# Reshaping a nanobody against a Leptospira DUF192 protein

The target is a DUF192 domain-containing protein from Leptospira, and the sequence used here may be just one domain of it. The site combines a short helix with neighbouring loops and part of a strand, a surface rich in aromatic and polar side chains.

Target sequence: MKTRIGILLVLLTLSVCKQAESFPSQTNTPEVLFGSVADRVLKLEIANNPSTRATGLMYRTKLGEDEGMLFVFPRPDYLSFWMKNTLIPLSIGYFSEDMRLLESFDMKPNQTEEVYNARKPAMYALEVNQGWFAKHKIGKDAVLTLERKVSARD

Starting nanobody: QVQLAETGGGLVQPGGARTLSCAASESTIVFGLMGWYRQAPGKPRELVAEILNTGVAVYGDSLKGRFTISRDNAANTVNLQMNNLAPEDTALYYCNAAARVGSKPYEYWGQGTQVTVSS

Here is the predicted structure of the unmutated complex.
């Protein structure tokens, strides 16, 4: 062992973070996985830390028909979103800790006068192209399923 | 609460350069977006440049090429390098910082720093 850290040699290559697992990722490379709401499959970009949640889909110019961003929080809370610098027409779905749809809103691009508030504590928020929930007749209590477990990293 | 402190304003000759800097007072706040707006007398406030915490930058239509924005996420600071300044760049420059989401989405504005380009 490098002595102590010797550890480290393993490390050194220090490129890197051989300690990557002991540090949060700083690459800002989005984590992507598949999930579904009811039986509708989505390719999801994951926002599960303060940095990725703070940016969301700001300035993105496109989102595929069955693509979305899943925001993951460390605990249920009364979540709020707005559309500052968010160019794509979106719908947001708020999900309970048990991963069931509580409610959804259509959100107007670039709109900052209205804030879209969860009316019940939510632990997940899903952003998709506007109208996606209605198009697929997805309503309250629809189940969000992910191909692997995802937790907040804060 | 959070305050955005702008520095770097002042008087400059045409063709000159300036760097504006803005720092947020609270290090625990995470901003998805930081940037600069400006307002000249009698005109509406307009976007100069803004930058996501990912490093993606967006510039106002008439300003691209002369100005460069950068940020340091760990320091909660944003900088605007302004080159080849002209009288039409004379304005009050405001720092802006915002996030999409949280218990409440949030946005903050600095008090502004004056840049004056004299002939």
């Amino acid at each position: 062992m490098k002595t102590r850290i010797g550890i480290l040699l393993v490390l050194l290559t220090l490129s890197v973070c051989k300690q990557a697992e002991s540090f949060p990722s700083q690459t800002n490379t989005p984590e992507v996985l598949f999930g579904s709401v009811a039986d509708r499959v989505l390719k999801l970009e994951i926002a599960n830390n303060p940095s990725t949640r703070a940016t969301g889909l700001m300035y993105r110019t496109k989102l595929g028909e069955d693509e979305g961003m899943l925001f993951v929080f460390p605990r249920p809370d009364y979540l709020s979103f707005w559309m500052k610098n968010t160019l794509i027409p979106l719908s947001i779905g708020y999900f309970s800790e048990d991963m069931r749809l509580l409610e959804s809103f259509d959100m107007k691009p670039n709109q900052t006068e209205e804030v879209y508030n969860a009316r019940k504590p939510a632990m997940y928020a899903l952003e998709v192209n506007q109208g996606w929930f209605a198009k697929h007749k997805i309503g309250k209590d629809a189940v969000l399923t992910l191909e692997r477990k995802v937790s907040a990293r804060d | 609460q959070v305050q955005l402190a702008e520095t770097g304003g002042g008087l400059v000759q045409p063709g000159g350069a300036r760097t504006l800097s803005c720092a947020a007072s609270e290090s625990t706040i995470v901003f998805g977006l930081m940037g600069w707006y400006r307002q000249a007398p009698g005109k509406p406030r307009e976007l100069v440049a803004e930058i996501l915490n990912t490093g993606v930058a967006v510039y106002g239509d008439s300003l691209k090429g002369r100005f460069t924005i950068s940020r340091d996420n760990a320091a909660n600071t944003v900088n605007l390098q302004m080159n080849n300044l002209a009288p039409e760049d004379t304005a009050l420059y405001y720092c802006n910082a915002a996030a999409r989401v949280g218990s409440k989405p949030y946005e903050y504005w600095g008090q502004g720093t004056q840049v004056t380009v004299s002939s």

Residues are numbered sequentially along each chain, without an antibody numbering scheme. All structures and binding effects here are computed, and however plausible they look, none has been measured.

At the start, the nanobody's CDR1 and CDR2 loops lie against the target's helix (Pro50 to Thr55) and the nearby Met58 and Tyr59. CDR3 runs along the target's Ser80 to Lys84. Each variant adds swaps to the current lead, the best design so far, and is compared with it.

## 1. What do N53E and E107V do?

Result: A large predicted loss, with no reliable binding pose.

In the lead, CDR2's Asn53 hydrogen-bonds to the target's Ser51 and Thr55. CDR3's Glu107 rests on target Trp82 and forms a salt bridge with Lys84. Glutamate cannot donate hydrogen bonds as asparagine does, and valine cannot pair with a charge, so either swap could be responsible.

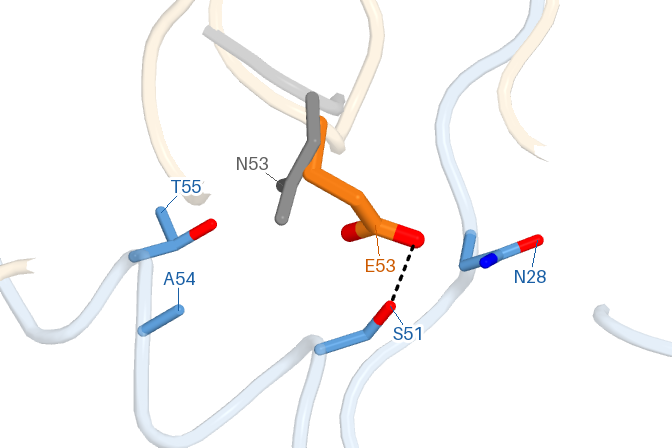
N53E beside target Ser51, Ala54 and Thr55, with the old side chain gray, the new one orange and target residues blue. In every panel, a dashed line is a polar contact in that particular model; the description keeps to bonds found in a majority of the models.

## 2. How do L52M, G102R and E107R fare?

Result: The variant comes out far behind in the prediction.

It has no dependable pose, so the clues lie in the lead. The binder's Leu52 sits against target Thr55, Met58 and Tyr59, while Gly102 makes a backbone hydrogen bond with target Ser80. Arginine may crowd that close approach, and at 107 it would put a positive charge next to the target's Lys84.

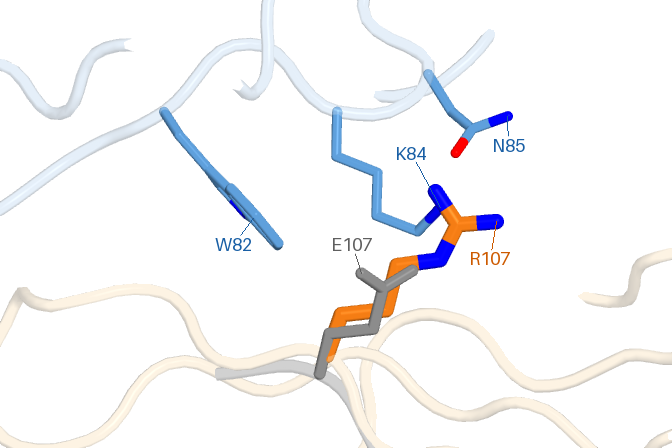
E107R near target Trp82, Lys84 and Asn85, with the variant laid onto the lead's pose.

## 3. What happens with L33R, K104L and P105I?

Result: They are predicted to be strongly deleterious, leaving the pose unresolved.

CDR1's Leu33 lies against target Met58 and Asn85, and the binder's Lys104 only grazes target Ser80. Pro105 nestles among the target's Ser80, Phe81, Trp82 and Val115. Proline both supplies a compact nonpolar surface and restrains the backbone, so losing it is a plausible cause. So is adding a charge at 33.

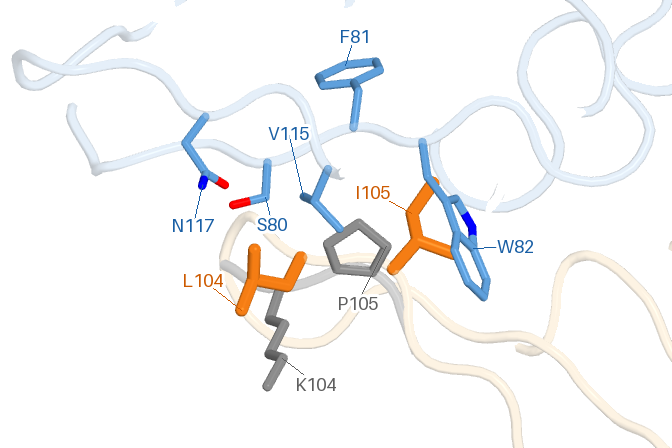
P105I and K104L near target Ser80, Phe81, Trp82 and Val115, with the variant laid onto the lead's pose.

## 4. Where do L52H and P105A leave the design?

Result: It ranks far worse, and the model cannot place it with confidence.

Histidine brings a polar ring to where the binder's Leu52 meets target Met58 and Tyr59. Alanine at 105 is unlikely to clash, but offers target Trp82 less surface and loosens the loop. Both changes could cost packing.

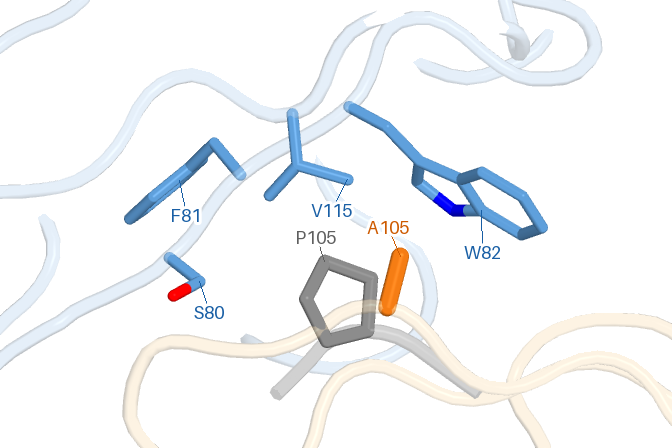
P105A near target Ser80, Phe81, Trp82 and Val115, with the variant laid onto the lead's pose.

## 5. What about E50Y and T54I?

Result: The prediction shows a large loss and no trustworthy pose.

CDR2's Glu50 hydrogen-bonds to the target's Tyr59 and Asn85, whereas the binder's Thr54 has no stable contact. That makes E50Y the likelier cause, since a bulky phenol would struggle to reproduce the carboxylate's bonds.

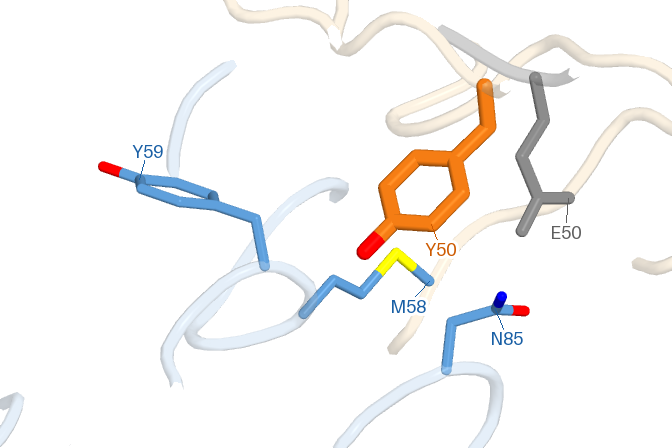
E50Y beside target Met58, Tyr59 and Asn85.

## 6. What is the effect of V56L and E107D?

Result: This variant comes out ahead in the prediction and becomes the current lead.

Leu56 in CDR2 now brushes target Tyr59, where valine had no lasting contact. The shorter Asp107 keeps the salt bridge to target Lys84 and still rests on Trp82. The binder's Gly32 loses its backbone hydrogen bond to target Thr55. These small changes do not clearly explain the gain, but they suggest either acid can serve at 107.

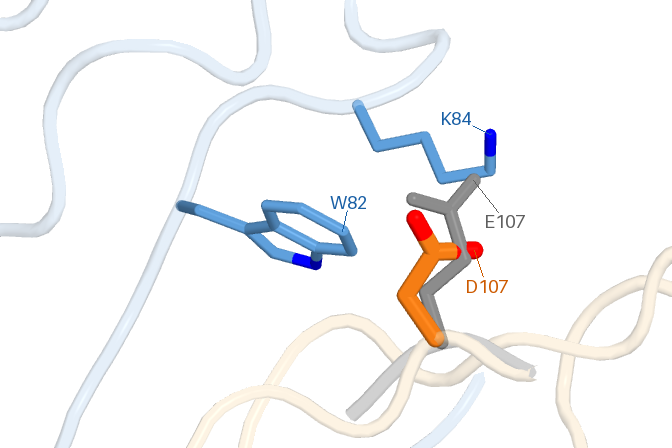
E107D beside target Trp82 and Lys84, with the old binder laid onto the new pose.

## 7. How does the lead respond to A57T, Y59E and V101I?

Result: The trio is predicted to be strongly deleterious.

Binder positions 57 and 59 make no regular contact before or after. In CDR3, Ile101 keeps valine's contacts with target Arg53, Phe73 and Phe81 but misses Phe71. Elsewhere, the binder's Val30 leaves target Pro50 and Ser51, and Asn53 loses its bond to the Ser51 backbone. The hold on the helix seems to loosen, though the contacts do not reveal which swap does it.

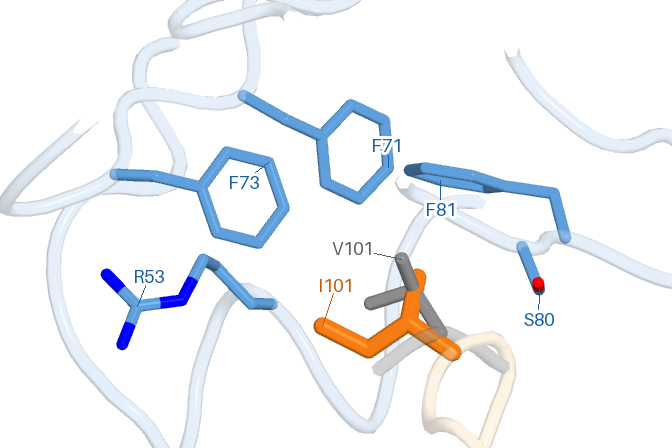
V101I among target Arg53, Phe71, Phe73 and Phe81.

## 8. What do R100M and S103G change?

Result: A predicted gain, and both swaps pass into the new lead.

CDR3's Arg100 had a salt bridge with target Glu127 and hydrogen bonds to Ala54, Trp82 and Thr86. The pose now shifts, and Met100 lies against target Phe73 and Phe81, aromatic rings that suit its flexible, nonpolar chain. Gly103 forms a backbone hydrogen bond with target Ser80, which serine was only skimming.

The binder's Lys104 gains a hydrogen bond to the target's Tyr78 backbone and Ala98 reaches Trp82, while Ala99 lets go of Ala54 and Trp82. The gain probably reflects this reseating of the loop, and neither swap can take the credit alone.

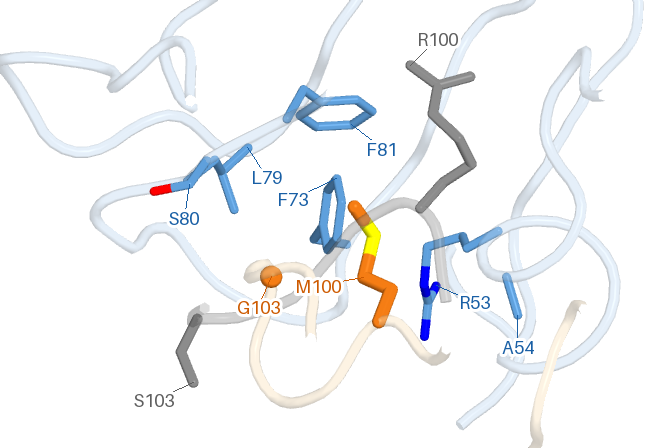
R100M and S103G near target Phe73, Ser80 and Phe81, with the old binder laid onto the new pose.

## 9. What follows from M100Y, G103R and P105Y?

Result: The variant ranks far worse, with no convincing predicted pose.

All three swaps enlarge CDR3 residues that sit directly on the target: Met100 on Phe73 and Phe81, Gly103 on Ser80, and Pro105 on Ser80 and Trp82. The added bulk may not fit, and losing both glycine and proline may change the loop's shape.

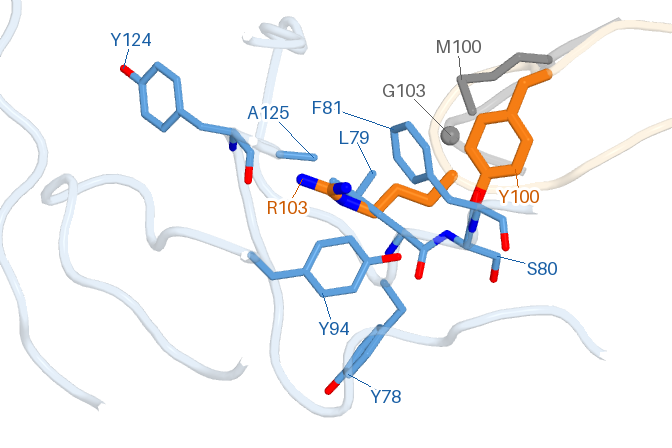
M100Y and G103R near target Tyr78, Ser80 and Phe81, with the variant laid onto the lead's pose.

## 10. How do N53K and Y106Q compare with the lead?

Result: They come out behind in the prediction.

The binder's Lys53 still touches target Ser51, but asparagine's hydrogen bonds to Ser51 and Thr55 are gone. Gln106 grazes target Trp82, as tyrosine did. The visible change is at 53, where a long, charged side chain may suit the helix poorly, though Y106Q could also contribute.

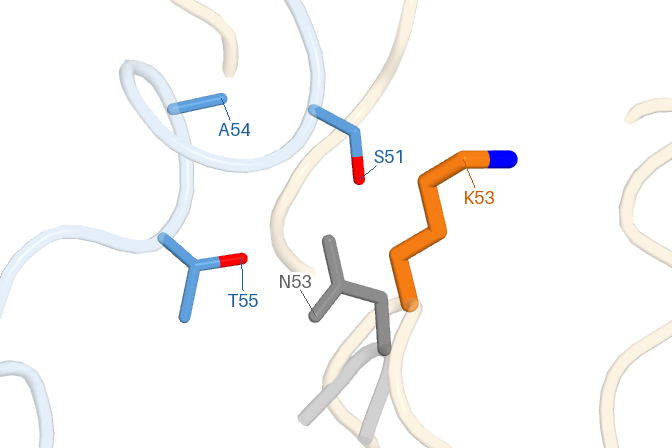
N53K beside target Ser51, Ala54 and Thr55.

## 11. What comes of T54N and V101I?

Result: The pair is predicted to be neutral, and the lead stays.

The binder's Asn54 gives up only a faint touch on target Thr55. In the reseated CDR3, neither valine nor isoleucine at 101 holds a contact. V101I was part of a large loss in variant 7, but here it is away from the interface and has a different companion swap.

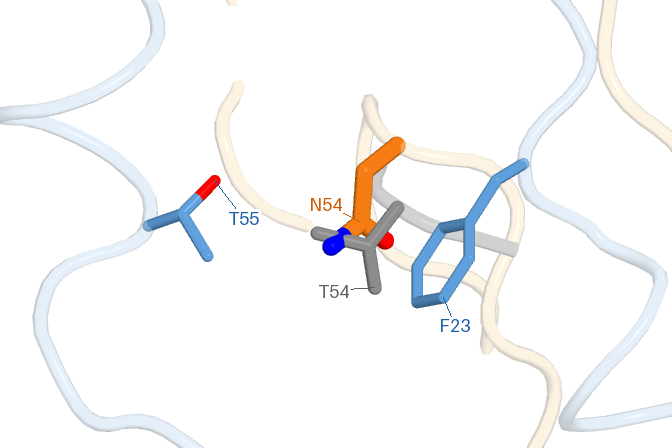
T54N near target Phe23 and Thr55.

## 12. What do F31H and L33I do in CDR1?

Result: A predicted loss.

Phe31 only brushed target Ala54, whereas His31 touches Ser51 and makes a backbone hydrogen bond to it. Ile33 keeps target Met58 but trades Lys84 for Thr55. The pose shifts, bringing the binder's Asp107 against Lys84 while pulling Val30 off Pro50 and Ser51, and Leu52 off Met58. The new contacts apparently do not repay the lost packing.

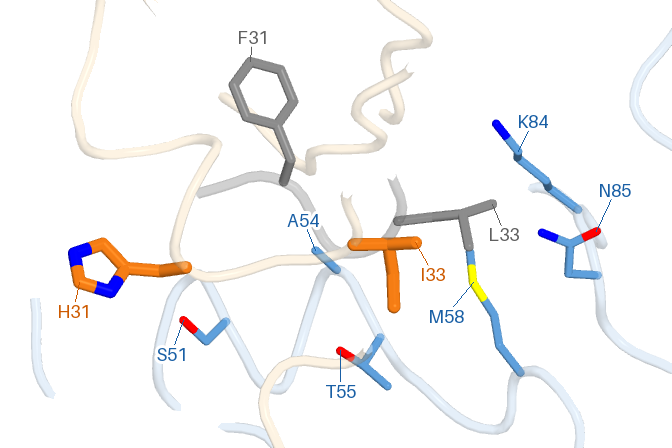
L33I and F31H near target Ser51, Thr55, Met58 and Lys84.

## 13. How do F31Y and N53I play out?

Result: The prediction is about level with the lead, so neither swap is kept.

The pose shifts, and the binder's Tyr31 has no persistent contact. Ile53 leans on target Ser51 without asparagine's hydrogen bonds. Those bonds therefore look replaceable, at least in this pairing. The losses with Glu53 and Lys53 may owe more to charge, or to their companion swaps.

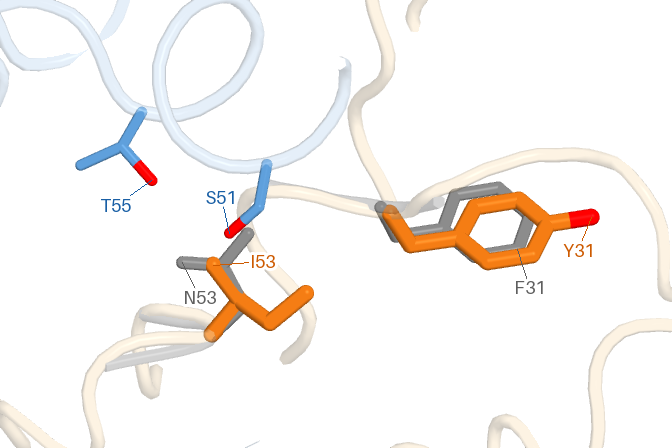
N53I and F31Y near target Ser51 and Thr55, with the old binder laid onto the new pose.

## 14. What happens with E50M and L52F?

Result: The variant falls far behind in the prediction and finds no settled pose.

Methionine cannot reproduce the hydrogen bonds from the binder's Glu50 to target Tyr59 and Asn85. Phenylalanine is wider and stiffer than Leu52, and may not fit against target Met58 and Tyr59. Both swaps disturb the same patch, and their effects cannot be separated.

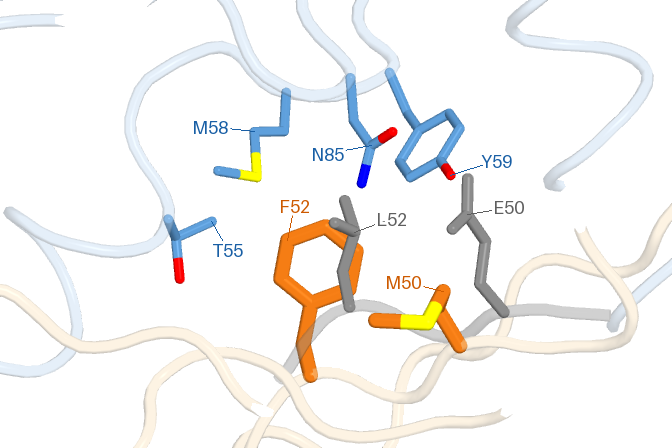
L52F and E50M beside target Met58, Tyr59 and Asn85.

## 15. What is the effect of L33A, T54N and D107E?

Result: Together they are predicted to be beneficial, and all three enter the lead.

The binder's Leu33 packed against target Met58 and Lys84, while Ala33 just skims Met58 and Asn85. Asn54 touches target Thr55 lightly, like threonine before it. Glu107 restores the starting residue, keeping the Trp82 contact and Lys84 salt bridge. The binder's Glu50 stops packing against target Tyr59 but retains its hydrogen bonds.

No new contact accounts for the gain. T54N was part of a neutral pair earlier, so extra room at 33 or longer reach at 107 are reasonable guesses.

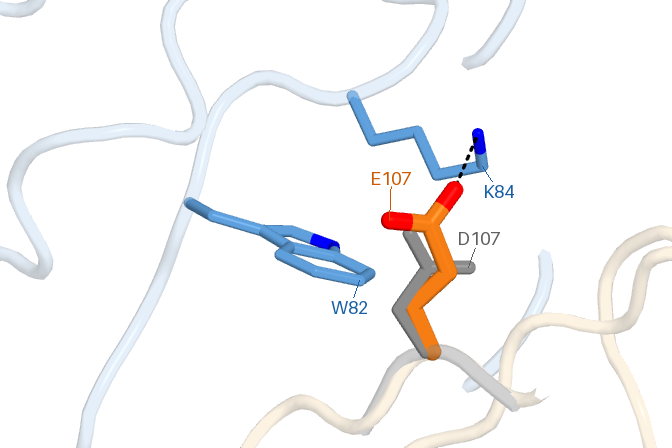
D107E beside target Trp82 and Lys84.

## 16. How do L52F and P105F fare?

Result: A large predicted loss, with no credible pose.

Large rings replace the binder's Leu52, against target Met58 and Tyr59, and Pro105, against Ser80, Trp82 and Val115. Every variant that changes either position ranks far worse, always with other swaps present. Since even alanine appears among the losses at 105, shape probably matters as well as size.

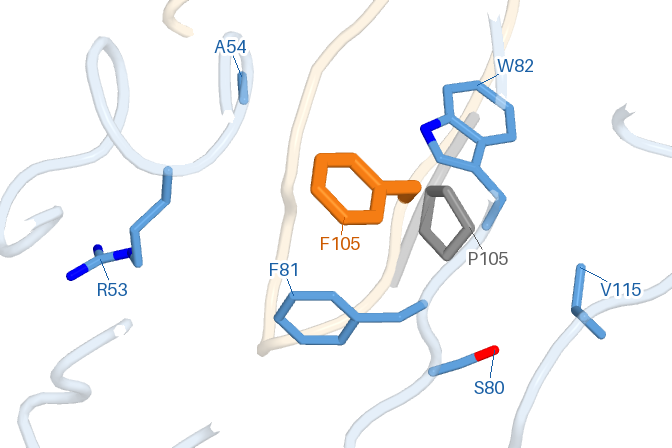
P105F near target Ser80, Phe81, Trp82 and Val115.

## What this target wants

The best design is variant 15, which carries L33A, T54N, V56L, R100M and S103G. It ranks far better than the start in the prediction, and its interface is modelled with confidence.

Final nanobody: QVQLAETGGGLVQPGGARTLSCAASESTIVFGAMGWYRQAPGKPRELVAEILNNGLAVYGDSLKGRFTISRDNAANTVNLQMNNLAPEDTALYYCNAAAMVGGKPYEYWGQGTQVTVSS

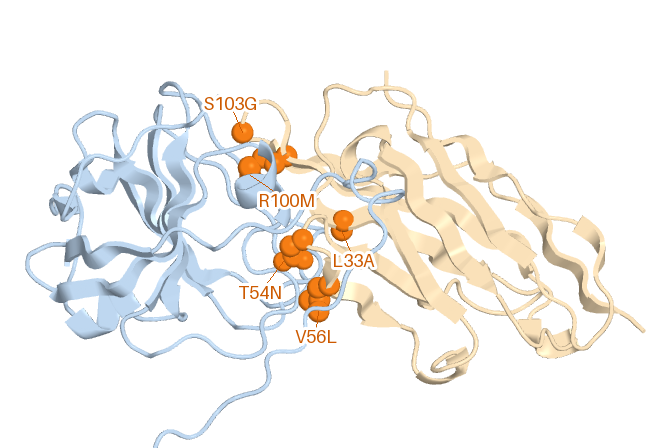
The whole final complex, with the target pale blue, the binder pale orange and side chains that differ from the start as orange spheres.

In CDR3, the predictions favor a flexible, nonpolar Met100 against the target's Arg53, Phe73 and Phe81. It comes paired with Gly103, whose backbone bonds to target Ser80, and Lys104 reaches the target's Tyr78 backbone. They also favor keeping Pro105 against target Trp82 and Val115, and an acid at 107 to meet Lys84.

In CDR2, they favor Glu50 to hydrogen-bond with target Tyr59 and Asn85, and Leu52 to pack on Met58 and Tyr59, with Val58 also on Tyr59. Binder position 53 seems to prefer an uncharged residue beside target Ser51. In CDR1, Val30 covers target Pro50 and Ser51, and a small alanine is enough at 33.

The predictions argue against replacing the binder's Glu50, Leu52 or Pro105, removing the acid at 107, charging position 53, or crowding CDR3 where it runs along target Ser80. Because every variant combines swaps, these preferences are inferred from patterns across the predictions.